# Designing a minibinder against a flavodoxin domain

The surface this binder covers is a helix bearing both hydrophobic side chains and lysines, flanked by tyrosine-rich loops. It belongs to a flavodoxin domain-containing protein from Methanomicrobiaceae. The structures and effects on binding described here are a model's predictions, and none is measured.

Target sequence: MNNRILVIYATKYGATEGIATAIAEGLRKQGREVDVRNVKDVFDITGYSAVIIGSPIYYGKVLPELVAFVSLHKNMLHEIPVIGFLSGYSLLDISPEKKQAASAAFDQILEHIELRDIGYFAGKISEEHLSFKDKAVMKIIGAKPGDYRNREAAVIWAQGLIDLCLLQL

Starting binder, 79 residues: SLSYEIVEEMLQEAEERFKEIMKENGGFPEDFDFDDPDTPSNEIDILLLALLMIEVFKENGADLDEVIEMLKDYPPDHA

Predicted structure:
Amino acid sequence: MNNRILVIYATKYGATEGIATAIAEGLRKQGREVDVRNVKDVFDITGYSAVIIGSPIYYGKVLPELVAFVSLHKNMLHEIPVIGFLSGYSLLDISPEKKQAASAAFDQILEHIELRDIGYFAGKISEEHLSFKDKAVMKIIGAKPGDYRNREAAVIWAQGLIDLCLLQL
Amino acid sequence: SLSYEIVEEMLQEAEERFKEIMKENGGFPEDFDFDDPDTPSNEIDILLLALLMIEVFKENGADLDEVIEMLKDYPPDHA
């Protein structure tokens, strides 16, 4: 039986990779073989029994390269379980209301495929990647540069995917 | 009701006001890119743009709490 899971992440500056590797750690602790790939390096998904796709939230949406990937591979993705995850500053607040609002970031993905679950994780704000406009917005919302990621939360969430059988046909 | 498109339009209006103020004070490069992280910026100018954004939000009758919540999905935490 194929036991391999593919964790695919889109990222602009690298922060979402750290969340993806934490998810992979949680799955491996539960006995699964896991490959972690940047979406831009994934050309073929044959041989995986499940796929996890993730992106930061950008203007209320996932990154366009993730949408393009799903559109291209939707026929195969329909045949296996797919789980989503999101990263972002707004996800420091994990209330049900904020999760519901954040899930709309996957709307363009959901035009093509279903997601069995969505994970929600705080991201990272690196000062060197902030535009002038971004810095002004941060003053308004009161945000500071920093690494807000909670690796252990991602590990625990991923272990729960196995315990709840969300990665099985 | 607010959408990300309406919020973006208000941010663009604030950028235009910033350009006007800086041109009047003799200090605005024509190739200034508000969205390029490599464009130099300073704290005073950042605060000016932020105040102009708030001014535009108020002039448009926008619910400031709602705009602030929407802007939390806007930051470049795409890092």

The binder has three helices and a C-terminal tail. Each trial makes substitutions in the reference, the best design so far, which is initially the starting binder.

## Trial 1: A79Q

Problem: What does glutamine do at the binder's last position?

Solution: Predicted binding is about the same. Ala79 touches target Ala15 and shares a backbone hydrogen bond with it. The longer glutamine also reaches target Thr16 but loses that bond, possibly an even trade. The reference stays.

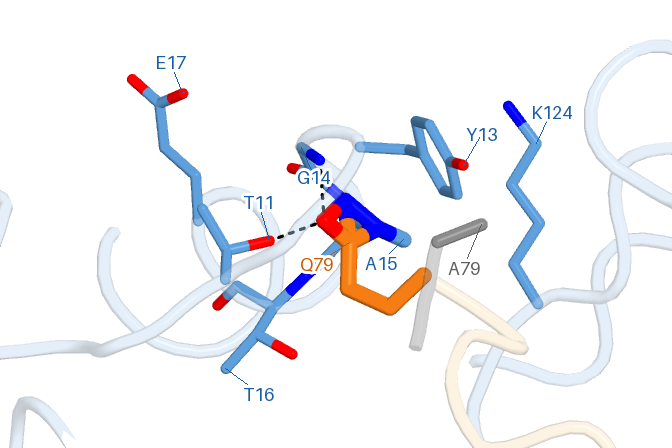
A79Q near target Ala15 and Thr16, with the old side chain gray, the new one orange and target residues blue, as in all close-ups. Only one of the repeated predictions is pictured each time, with dashes for its possible hydrogen bonds; the description keeps to bonds found in a majority of the models.

## Trial 2: D35N+L49A

Problem: What follows from neutralizing a loop aspartate and shortening a helix 2 leucine?

Solution: The modelled interaction hardly changes, and neither substitution is kept. Binder position 35 only grazes the target with either residue. Leu49 rests against target Phe132 and Ala136, while alanine retains just Phe132, suggesting that the leucine's full bulk is dispensable.

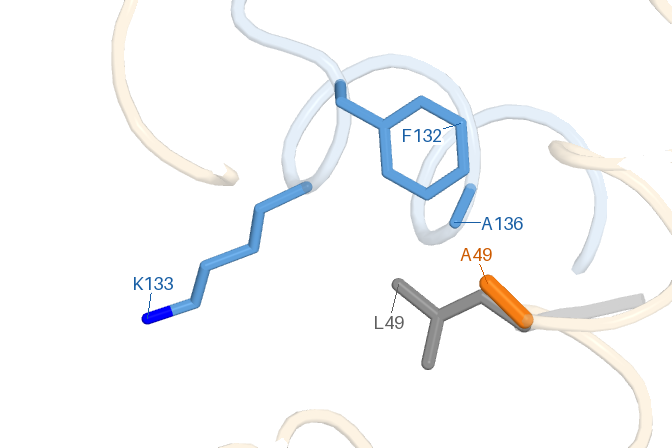
L49A beside target Phe132, Lys133 and Ala136.

## Trial 3: P37F

Problem: How does phenylalanine fare in the loop after helix 1?

Solution: It is computed to be neutral. Binder Pro37 meets target His129 and Leu130, and the aromatic ring adds Tyr13 and Ser131. The wider contact brings no evident benefit, so proline remains.

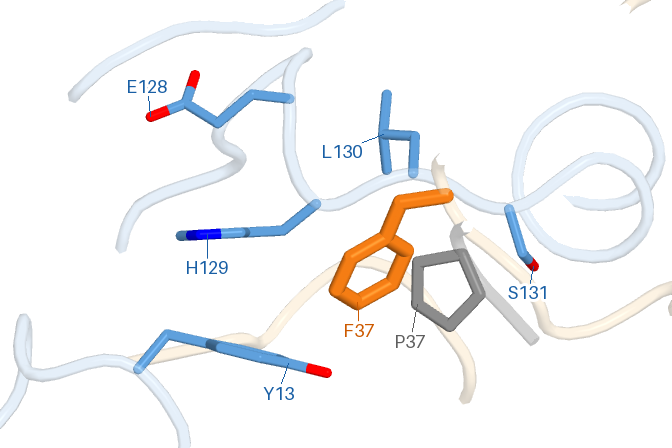
P37F with target Tyr13, His129, Leu130 and Ser131.

## Trial 4: Y74Q

Problem: Does it matter if the tyrosine after helix 3 becomes glutamine?

Solution: Predicted binding barely moves. Binder Tyr74 hydrogen-bonds to target Tyr59 and Lys133 and lies against both, as well as Val137. Glutamine keeps only the packing with Tyr59, so the tyrosine's bonds appear inessential. The reference is unchanged.

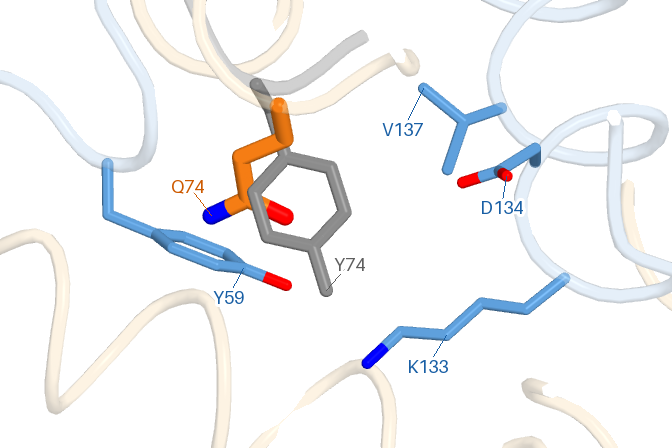
Y74Q among target Tyr59, Lys133 and Val137.

## Trial 5: D36R+K72M

Problem: What happens with a charge reversal in the loop and methionine in helix 3?

Solution: The pair has no clear computed effect and is dropped. Binder position 36 stays peripheral, although its loop gains backbone hydrogen bonds to target Glu128, Leu130 and Lys135 and loses one to Phe132. Met72 touches target Tyr89, Ser90 and Ile141 just as lysine does, plausibly because both offer a long nonpolar stem.

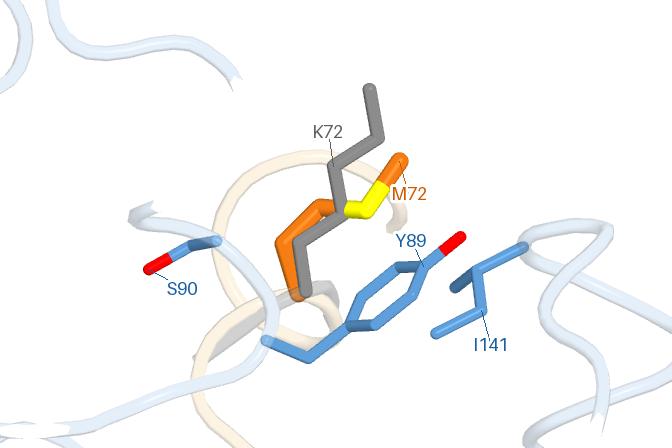
K72M against target Tyr89, Ser90 and Ile141.

## Trial 6: Y74M

Problem: What about methionine at position 74?

Solution: The modelled interaction gets stronger, and this design becomes the reference. Like glutamine, Met74 gives up the tyrosine's hydrogen bonds and touches only target Tyr59. This time, binder Pro75 also meets Tyr59, Pro76 reaches target Val137, and Asp73 forms a salt bridge with target Lys98. Since glutamine brings no gain, removing the ring is not enough. A flexible, nonpolar side chain may suit Tyr59 while letting the tail settle differently.

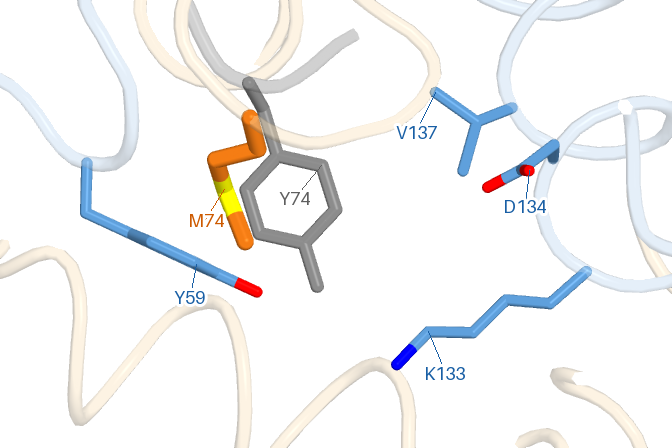
Y74M with target Tyr59, Lys133 and Val137.

## Trial 7: A79N

Problem: How does a terminal asparagine compare with alanine in the new reference?

Solution: The two are predicted to bind about equally, so alanine stays. Binder Ala79 now makes backbone hydrogen bonds to target Thr11 and Lys12 and touches Pro56 and Ser87. Asparagine bonds to target Thr11, Ala15, Thr16, Tyr58 and Lys124, mostly through its backbone. The richer network may merely repay the cost of stripping water from polar groups.

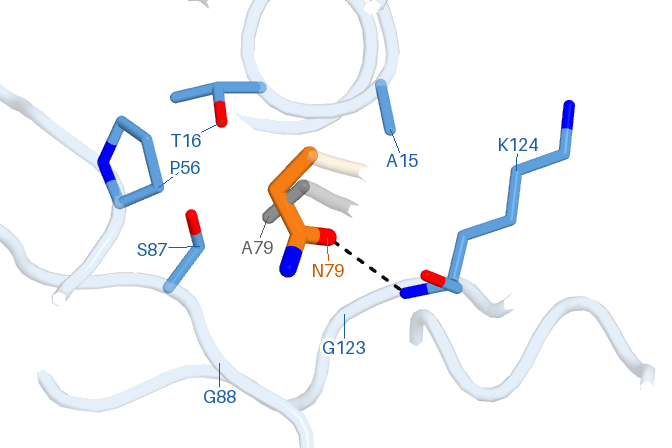
A79N near target Ala15, Thr16, Pro56 and Lys124.

## Trial 8: Y4S+K72M

Problem: What results from serine in helix 1 together with methionine in helix 3?

Solution: The combination is predicted to impair binding and is discarded. Binder Tyr4 covers target Tyr59 and Gly60, whereas the small serine scarcely reaches the surface. Met72 loses target Ser90, and binder Asp73 loses its bonds to target Tyr59 and Lys98. K72M is tolerated in trial 5, which points toward the missing ring, but neither substitution is tested alone.

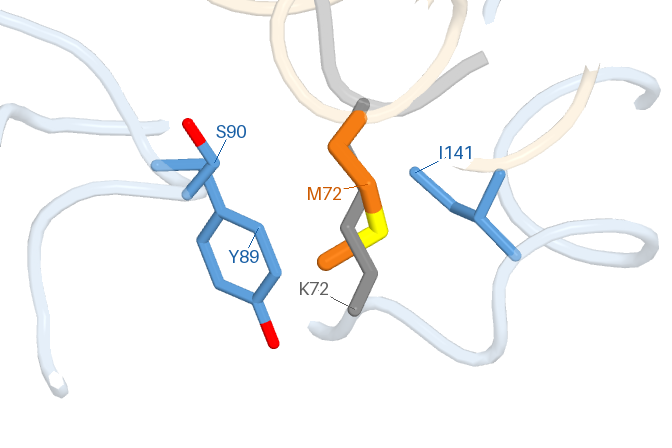
K72M near target Tyr89, Ser90 and Ile141.

## Trial 9: I68F

Problem: What does an aromatic ring do at position 68 in helix 3?

Solution: The modelled interaction holds steady. Binder Ile68 touches target Ile141, while phenylalanine meets Ile140 instead, and binder Lys72 also loses Ile141. One hydrophobic partner seems to replace another, and isoleucine is retained.

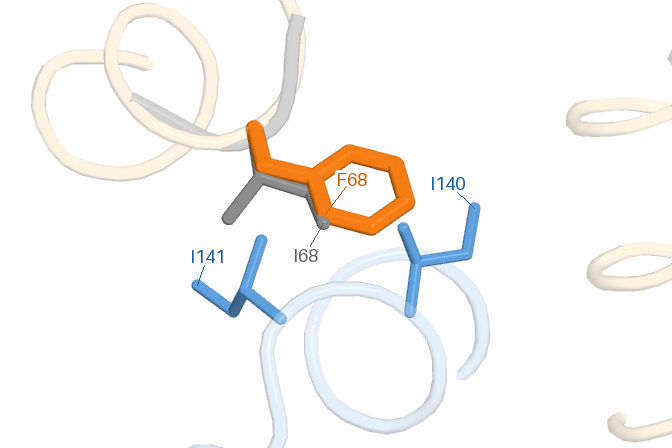
I68F beside target Ile140 and Ile141.

## Trial 10: I54W+D77L

Problem: How do tryptophan in helix 2 and leucine in the tail fare together?

Solution: They are computed to be roughly neutral and are not carried forward. Binder Trp54 contacts target Ile140, as isoleucine does. Asp77 hydrogen-bonds to target Tyr58 and Tyr89. Leucine keeps a backbone bond to Tyr89 and finds target Ile125, Met138 and Ile141, hydrophobic company that may offset the lost polar contacts.

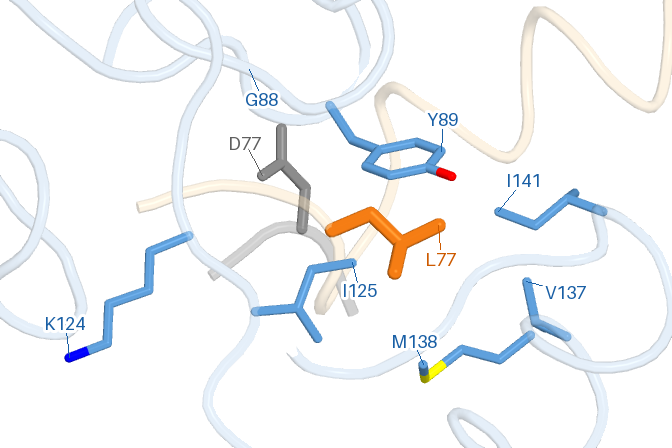
D77L among target Tyr89, Ile125, Met138 and Ile141.

## Trial 11: F34I

Problem: What happens when the loop phenylalanine at position 34 becomes isoleucine?

Solution: Little changes in predicted binding, and the reference stands. Both binder residues lie against target Phe132 and share backbone hydrogen bonds with Phe132 and Lys133. Isoleucine loses a bond to target Ser131 but gains packing with Lys133. Backbone placement may matter more here than aromaticity.

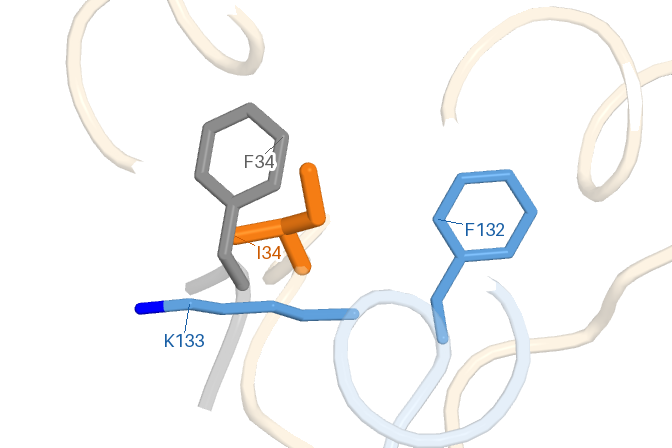
F34I with target Phe132 and Lys133.

## Trial 12: L11A

Problem: What is the effect of trimming Leu11 in helix 1 to alanine?

Solution: The computed effect is negligible, and leucine stays. It leans on target Lys133, which alanine only brushes, so this contact seems minor. The salt bridge from binder Asp73 to target Lys98 also disappears without an overall penalty, as in the previous two trials.

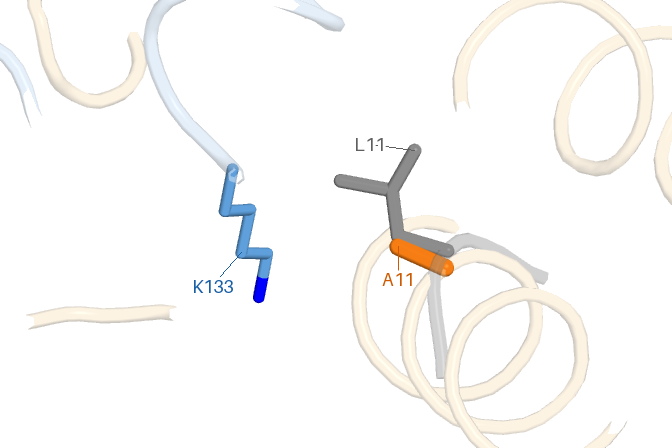
L11A next to target Lys133.

## Trial 13: P75L+H78G

Problem: What comes of replacing the tail's Pro75 with leucine and His78 with glycine?

Solution: The modelled interaction gets much stronger, making this the reference. Binder Pro75 touches target Tyr59, whereas leucine lies against Asp134, Val137 and Met138 on the target helix. Gly78 gives up histidine's packing with target Tyr13 and Ile125, keeps the backbone bond to Lys124, and adds others to Gly14 and Ala15.

Between them, binder Asp77 now hydrogen-bonds to target Thr11 and Thr16 and to the backbone of Lys12, Ala15 and Thr16. Leucine may anchor the tail while glycine lets it bend close to this loop, though their contributions cannot be separated.

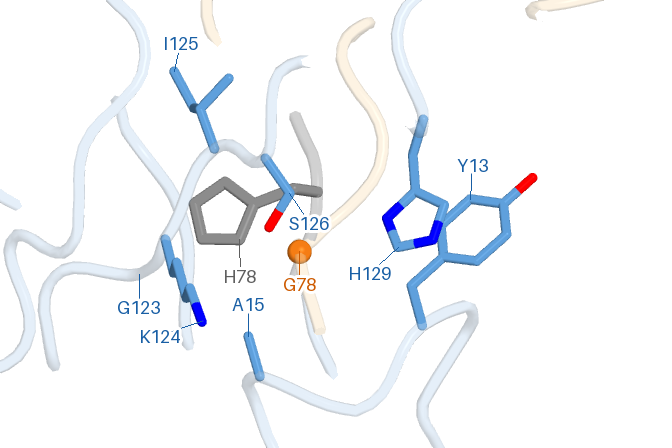
H78G with target Tyr13, Ala15, Lys124 and Ile125.

## Trial 14: D77L

Problem: How does leucine at position 77 fare alone in this reference?

Solution: It is computed to be unfavorable, so aspartate remains. Leucine loses binder Asp77's entire hydrogen-bond network and touches only target Gly88 and Gly123. Binder Gly78 also loses its bond to target Gly14. A carboxylate suits a loop offering hydroxyl and backbone NH groups. In trial 10, Asp77 has no such network to lose and leucine finds hydrophobic partners, which may explain the difference.

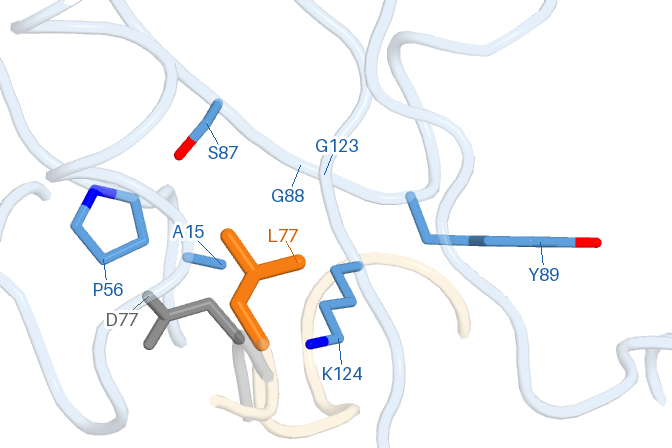
D77L near target Ala15, Pro56, Gly88 and Gly123.

## Trial 15: L49K

Problem: What does lysine do at position 49 in helix 2?

Solution: The modelled interaction gets weaker, and leucine is kept. Lysine still touches target Phe132 and Ala136, but binder Asp35 loses its salt bridge to target Lys133, and Ser41 its hydrogen bond to target Lys135. Alanine is tolerated here in trial 2, so the likelier trouble is placing a positive charge on a hydrophobic patch flanked by lysines.

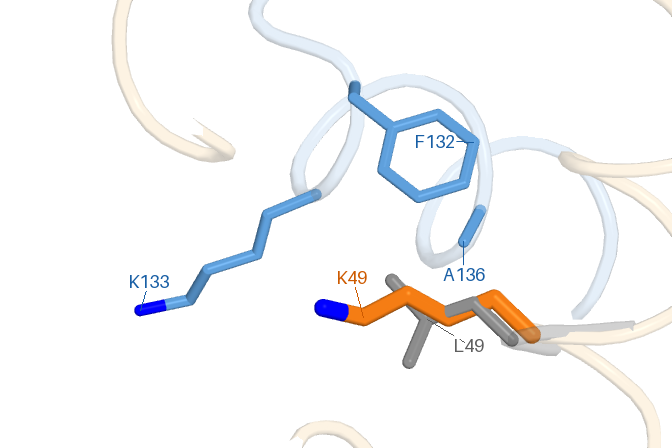
L49K against target Phe132, Lys133 and Ala136.

## Trial 16: Y4W

Problem: How does tryptophan compare with tyrosine at position 4?

Solution: It is predicted to neither improve nor impair binding appreciably, and tyrosine stays. Either ring covers target Tyr59 and Gly60. The salt bridge to target Lys133 passes from binder Glu8 to Glu15, and Glu8 loses its hydrogen bond to Tyr59. Together with trial 8, this suggests that a large ring is useful but its identity is flexible.

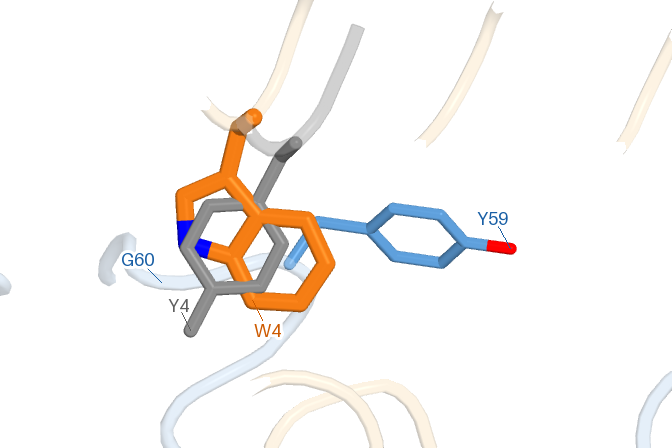
Y4W over target Tyr59 and Gly60.

## The final design

The best design carries Y74M+P75L+H78G. Its predicted binding is far better than the starting binder's, and its interface is modelled with confidence.

Final sequence: SLSYEIVEEMLQEAEERFKEIMKENGGFPEDFDFDDPDTPSNEIDILLLALLMIEVFKENGADLDEVIEMLKDMLPDGA

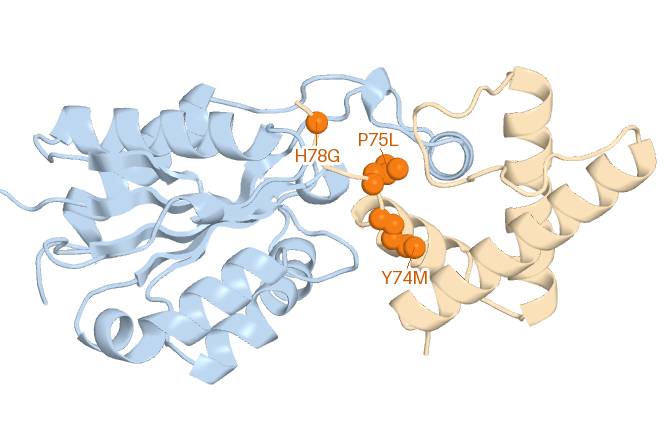
The final complex, with the target pale blue, the binder pale orange and the side chains that differ from the start as orange spheres.

## What this target wants

The predictions favor hydrophobic cover for the target helix from Phe132 to Ile141. Binder Phe18, Phe32, Phe34, Ile46 and Leu49 surround Phe132, while Ala50, Met53, Ile54, Ile68 and Leu71 cover the helix's far end. Acidic binder residues pair with the target's lysines: Glu8 and Asp35 with Lys133, Glu43 with Lys139, and Glu69 with Lys98. Many of these positions are untested.

The computed gains come from the tail. It does best with flexible, nonpolar methionine at 74 against target Tyr59, leucine at 75 paired with glycine at 78, and aspartate at 77 bonding to the target loop from Thr11 to Thr16.

The predictions argue against leucine at 77 once that network forms, against lysine at 49, and, less certainly, against losing the ring at 4. Larger side chains at binder positions 37, 54, 68 and 79 bring no computed advantage.